# Nanobody interface with a Pseudoalteromonas GRAM domain-containing protein

The target is a GRAM domain-containing protein from Pseudoalteromonas, possibly a single domain of it. All structures and binding outcomes here are computed, not measured.

Target sequence: MTAPLTSHATIQIGAMRSDGQLSLNEQGLSFKPASKSLSLGVLKIALSEVSQVELCLAKGAGFMPISEQAMRVTLNTGKQYEFVLAEQESWVIAINNLLN

Starting nanobody (VHH): QVQLVESGGGLVQAGGSLRLSCAASGNISSISLVGWYRQTPGSQRELVATILWGKKRKAGNTNYVDSVKGRFTISGDNAKNTVYLQMSSLKPEDTAVYYCNLLRQDLSLGKFLSYWGQGTQVTVSS

Numbering is sequential along each chain, with no antibody scheme applied.

The nanobody sits across a target helix and a neighboring strand. Its I31, L33, L52, L103 and F112 pack along the helix between E89 and N96, while Q105 and the I31 backbone hydrogen-bond to target N97. Framework residues N61, N63 and V65 meet the strand at target E54, L55 and L57. Each mutant is built on, and compared with, the current lead, the best design up to that point.

## CDR2 and the target strand

For predicted binding, T50->V is highly beneficial. The binder's threonine only grazes target L55, whereas valine packs against both L55 and L57. Exchanging a hydroxyl for a methyl probably suits this leucine patch. Binder N63 also gains a hydrogen bond to target E54, while I31 loses its backbone bond to N97. This mutant becomes the current lead.

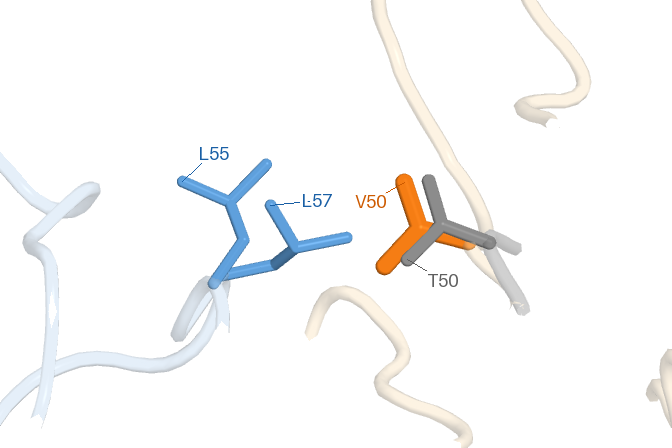
T50->V beside target L55 and L57, with the old side chain gray, the new one orange and target residues blue. Only one of the repeated predictions is pictured each time, with dashes for its possible hydrogen bonds; the text goes by what most predictions agree on, which may be fewer bonds.

With G54->N, the binder likely ranks alongside the current lead. Glycine has no stable contact, and asparagine merely brushes target N100, apparently too lightly to matter. The replacement is not kept.

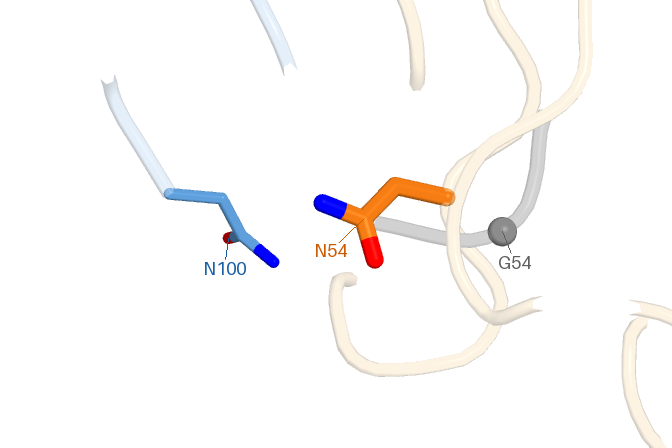
G54->N near target N100.

## The loops along the target helix

Q105->Y brings a large predicted loss in complex formation. The CDR3 glutamine packs against target A94 and hydrogen-bonds to N97. Tyrosine gives up both and lies against target M1, suggesting that the ring cannot stand in for the amide at the helix.

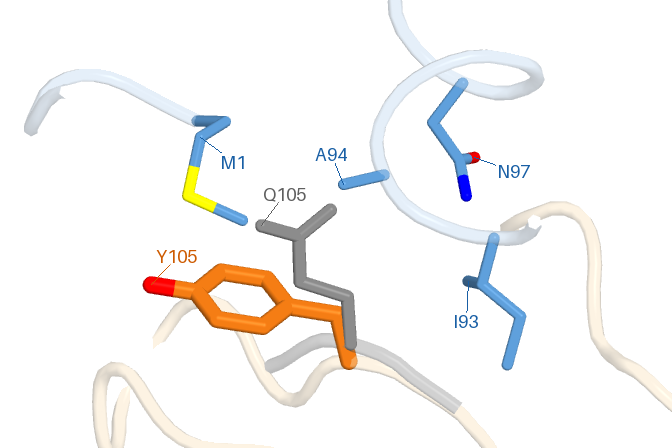
Q105->Y with target M1, I93, A94 and N97.

As far as modelled binding goes, R57->Y + L107->R is very detrimental. In the current lead, binder R57 packs against target L99 and hydrogen-bonds to its backbone, while L107 grazes target T2. The mutant cannot be placed reliably on the target, and neither replacement can be singled out as the cause.

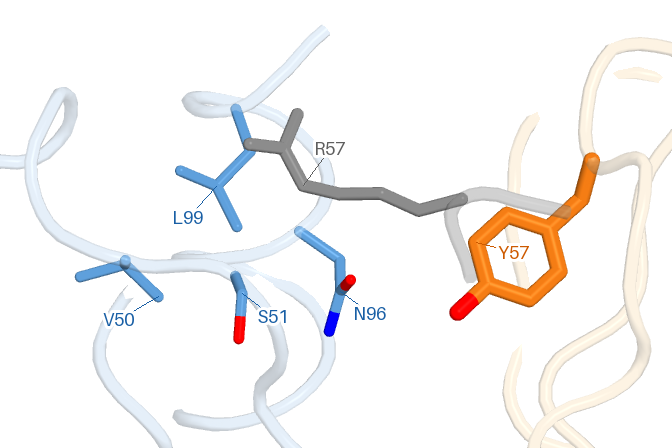
R57->Y, overlaid on the earlier design's pose, with target V50, S51, N96 and L99.

With L103->R, the binder is predicted to rank above the current lead. Leucine packs against target E89 and I93, and arginine keeps only E89. A positive charge near that glutamate may help, although no salt bridge appears. Binder L107 gains contact with target N97, while I31 leaves N96 and N97. The replacement is carried forward.

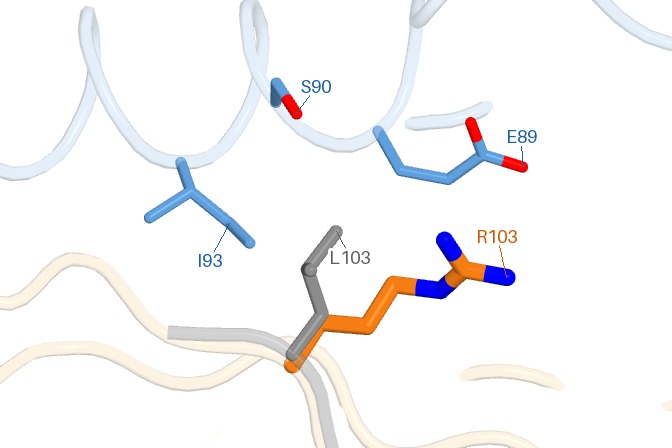
L103->R with target E89, S90 and I93.

Q105->Y on this new background means a large loss in predicted complex formation. Tyrosine again trades target A94 and the N97 hydrogen bond for M1, and binder L107 also loses N97. The repeat supports a real role for the glutamine in the model.

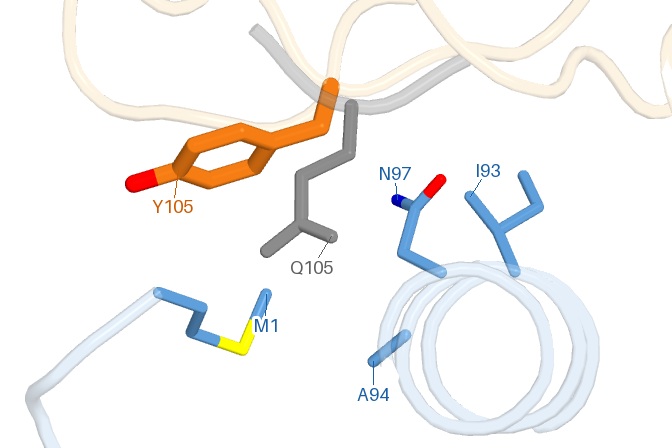
Q105->Y with target M1, I93, A94 and N97.

## CDR2 and the target C-terminus

In terms of predicted binding, R57->K is neutral. Binder R57 has no lasting contact in the current lead, and lysine only skims target N100. Either long, positive side chain seems acceptable, and arginine stays.

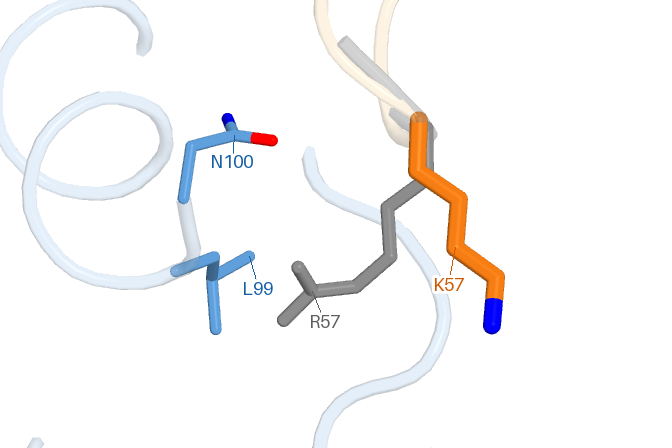
R57->K near target L99 and N100.

With W53->I + G54->N, the binder is expected to outrank the current lead. Neither side chain at binder position 53 holds a contact, but N54 now hydrogen-bonds to target N100, and I31 packs against target I93, N96 and N97. G54->N alone made no difference earlier, so removing the bulky tryptophan may let the loop settle, though W53->I is never tested alone. Both replacements are carried forward.

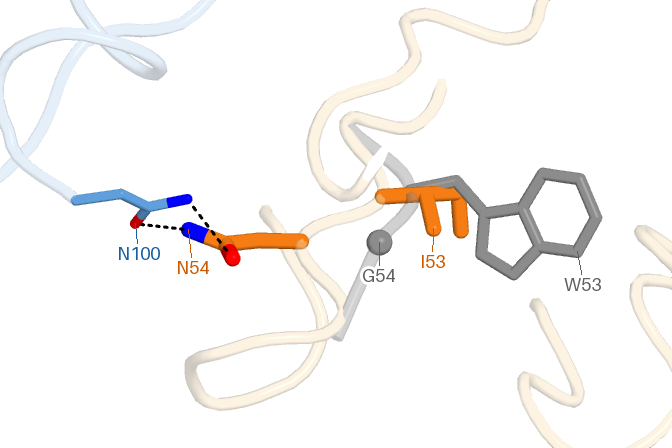
W53->I + G54->N near target N100.

## CDR3 against the helix and target N-terminus

The computed consequence of R104->P for complex formation is a large loss. Both side chains only brush target I93, but elsewhere binder I31 loses I93, L107 loses N97 and F112 loses A94. Proline may constrain the backbone and so misplace its neighbors.

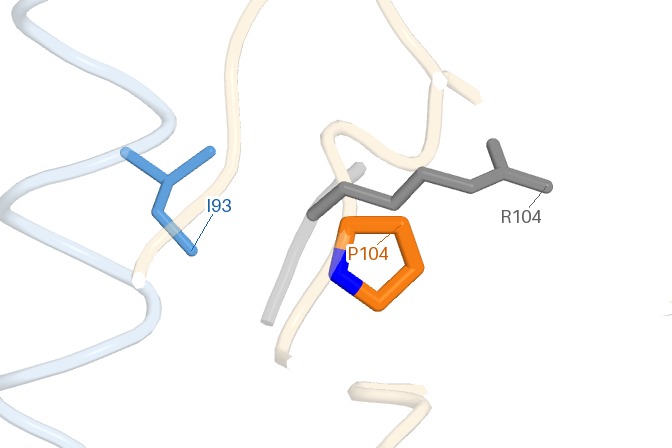
R104->P near target I93.

For modelled binding, Q105->T + F112->I is strongly detrimental. The shorter threonine loses the hydrogen bond to target N97 and just grazes I93 and N97. Binder F112 spans target L5, S90 and A94, whereas isoleucine meets S90 and I93. Either change could be responsible.

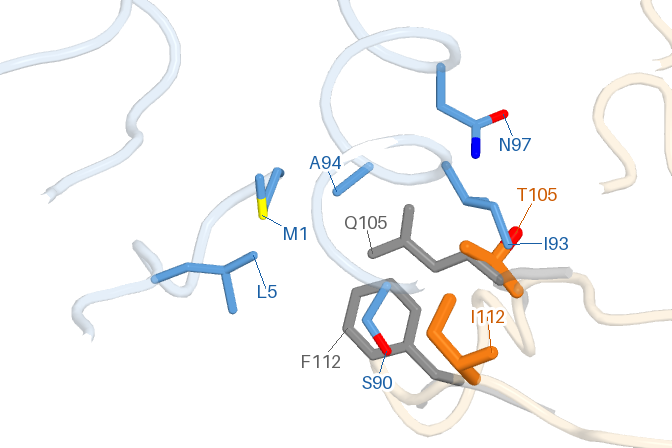
Q105->T + F112->I with target M1, L5, S90, I93, A94 and N97.

With R104->S, the binder likely ranks level with the current lead. Serine, like arginine, hardly reaches target I93. The long, charged side chain thus seems dispensable, which points to the backbone as proline's problem. Arginine is retained.

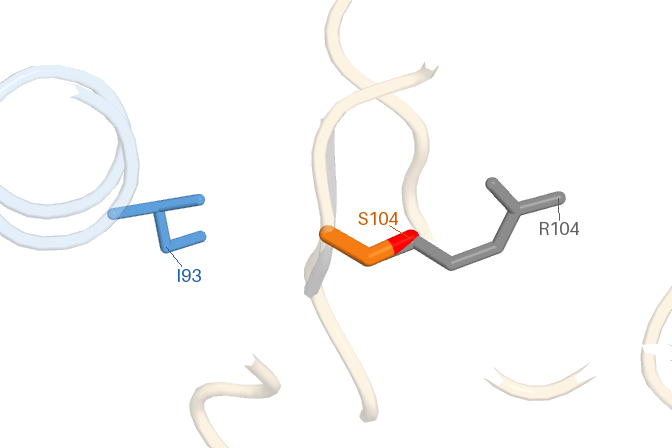
R104->S near target I93.

G110->T makes no real difference to predicted complex formation. Threonine packs against target T2, where glycine has no stable contact. Binder Q105 gains target I93 and L109 replaces L107 at N97, but N61 stops packing against E54. These changes may cancel, and the replacement is not kept.

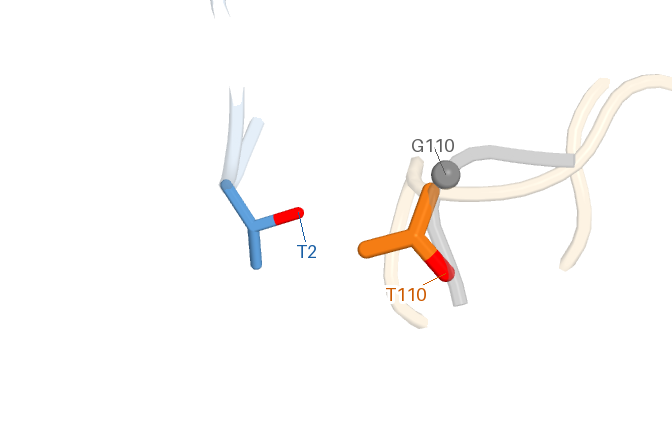
G110->T beside target T2.

Where predicted binding is concerned, F112->L is very harmful. Leucine keeps target S90 but loses L5 and A94, suggesting that the ring is needed to span them. Binder V65 and L107 also lose contacts, and a new salt bridge from R103 to target E89 does not compensate.

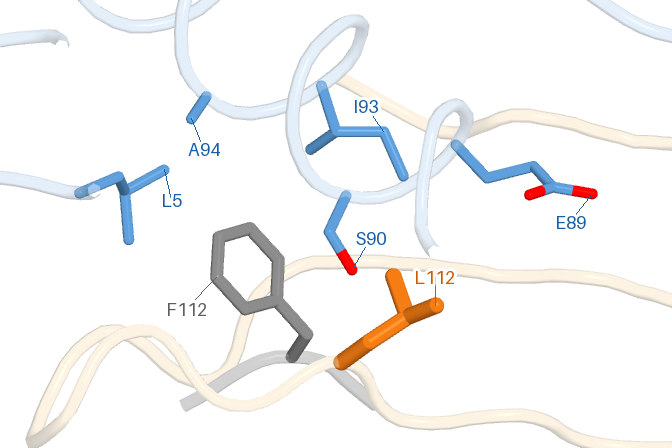
F112->L with target L5, E89, S90, I93 and A94.

## The face spanning helix and strand

With V50->M + F112->L, the binder is predicted to fall far below the current lead. Valine packs against target L55, while methionine only grazes L55, Q69 and E89. Leucine meets target E89, S90 and I93 instead of L5, S90 and A94. The pose shifts, breaking hydrogen bonds from binder N61 to target Q52 and from N63 to E54. Since F112->L is costly alone, methionine's share is unclear.

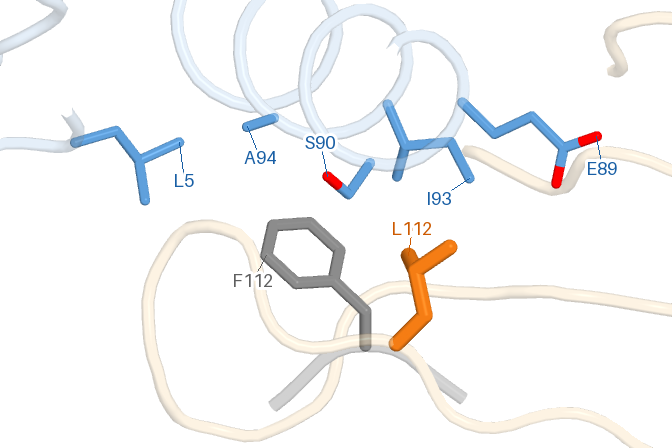
F112->L, from the double mutant, with target L5, E89, S90, I93 and A94.

I31->N + R103->I yields a large predicted loss in complex formation. In the current lead, binder I31 packs against target I93, N96 and N97, and R103 against E89. The mutant has no dependable pose. Lost hydrophobic packing and lost charge are both plausible causes.

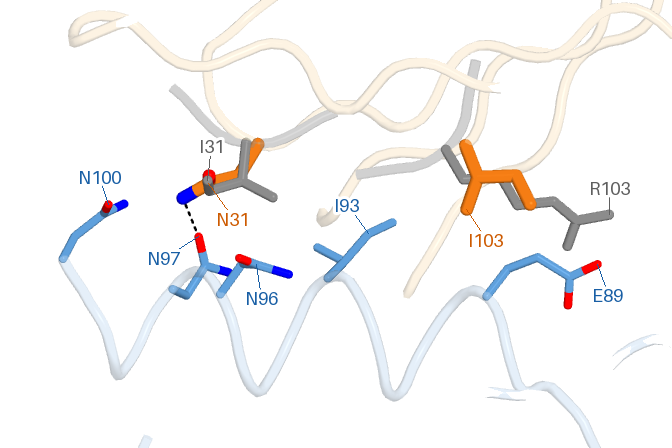
I31->N + R103->I with target E89, I93, N96, N97 and N100.

As for computed binding, S30->A + L52->E is highly detrimental. Binder S30 lightly touches target N97 and N100, while L52 packs against N96. The mutant's placement is uncertain. Putting a charge against the partly hydrophobic helix is the likelier cause, but this is not isolated.

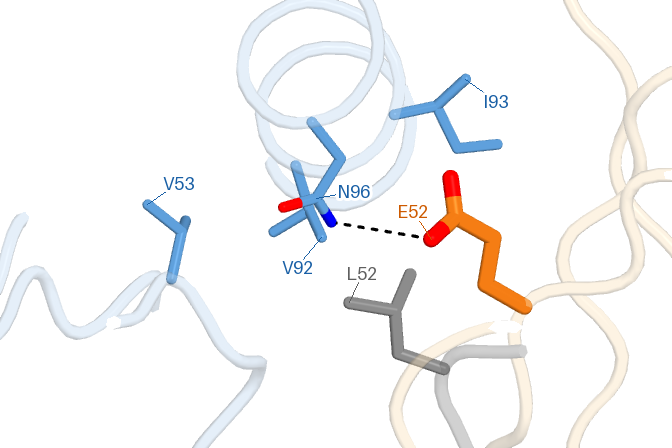
L52->E with target V53, V92, I93 and N96.

With L33->E + V50->L, the binder likely ranks far below the current lead. Binder L33 packs against target E89 and I93, and V50 against L55, but no reliable pose emerges for the mutant. Glutamate may repel E89, and leucine may crowd the strand.

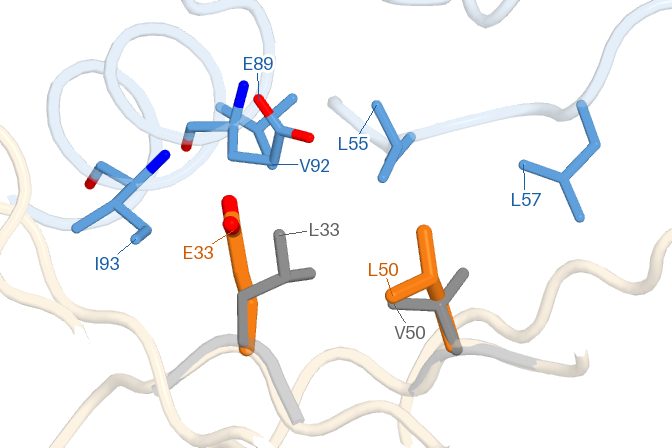
L33->E + V50->L, overlaid on the earlier design's pose, with target L55, L57, E89, V92 and I93.

## The resulting interface

The best design carries T50->V + W53->I + G54->N + L103->R. It is predicted to bind far better than the start, with a confidently modelled interface.

Final sequence: QVQLVESGGGLVQAGGSLRLSCAASGNISSISLVGWYRQTPGSQRELVAVILINKKRKAGNTNYVDSVKGRFTISGDNAKNTVYLQMSSLKPEDTAVYYCNLRRQDLSLGKFLSYWGQGTQVTVSS

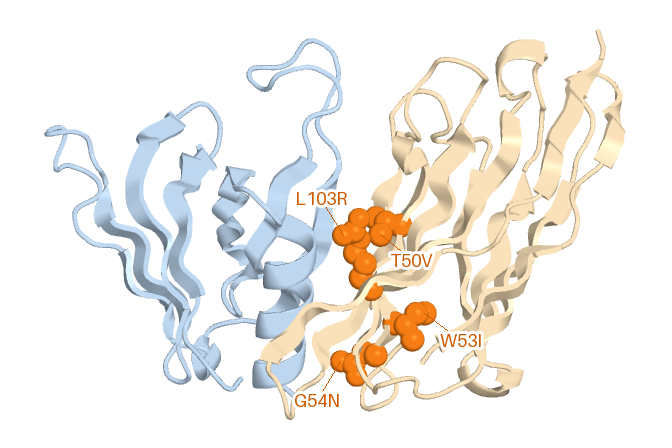
The final complex, with the target pale blue, the binder pale orange and side chains that differ from the start as orange spheres.

The predictions favor a binder that holds both strand and helix. At the strand, they favor a compact hydrophobic valine at binder position 50 against target L55, with N61 and N63 hydrogen-bonding to target Q52, E54 and the L55 backbone. At the helix, they favor phenylalanine at 112 across target L5, S90 and A94, glutamine at 105 for N97, and arginine at 103 beside E89. Isoleucine at 53 with asparagine at 54 adds a bond to target N100.

Binder positions 31, 33 and 52 appear best left hydrophobic, though that evidence comes only from double mutants. Lysine at 57, serine at 104 and threonine at 110 are tolerated without predicted gain. The models argue against proline at 104, tyrosine at 105, a smaller aliphatic side chain at 112 and, less certainly, acidic residues facing the helix or larger ones at 50.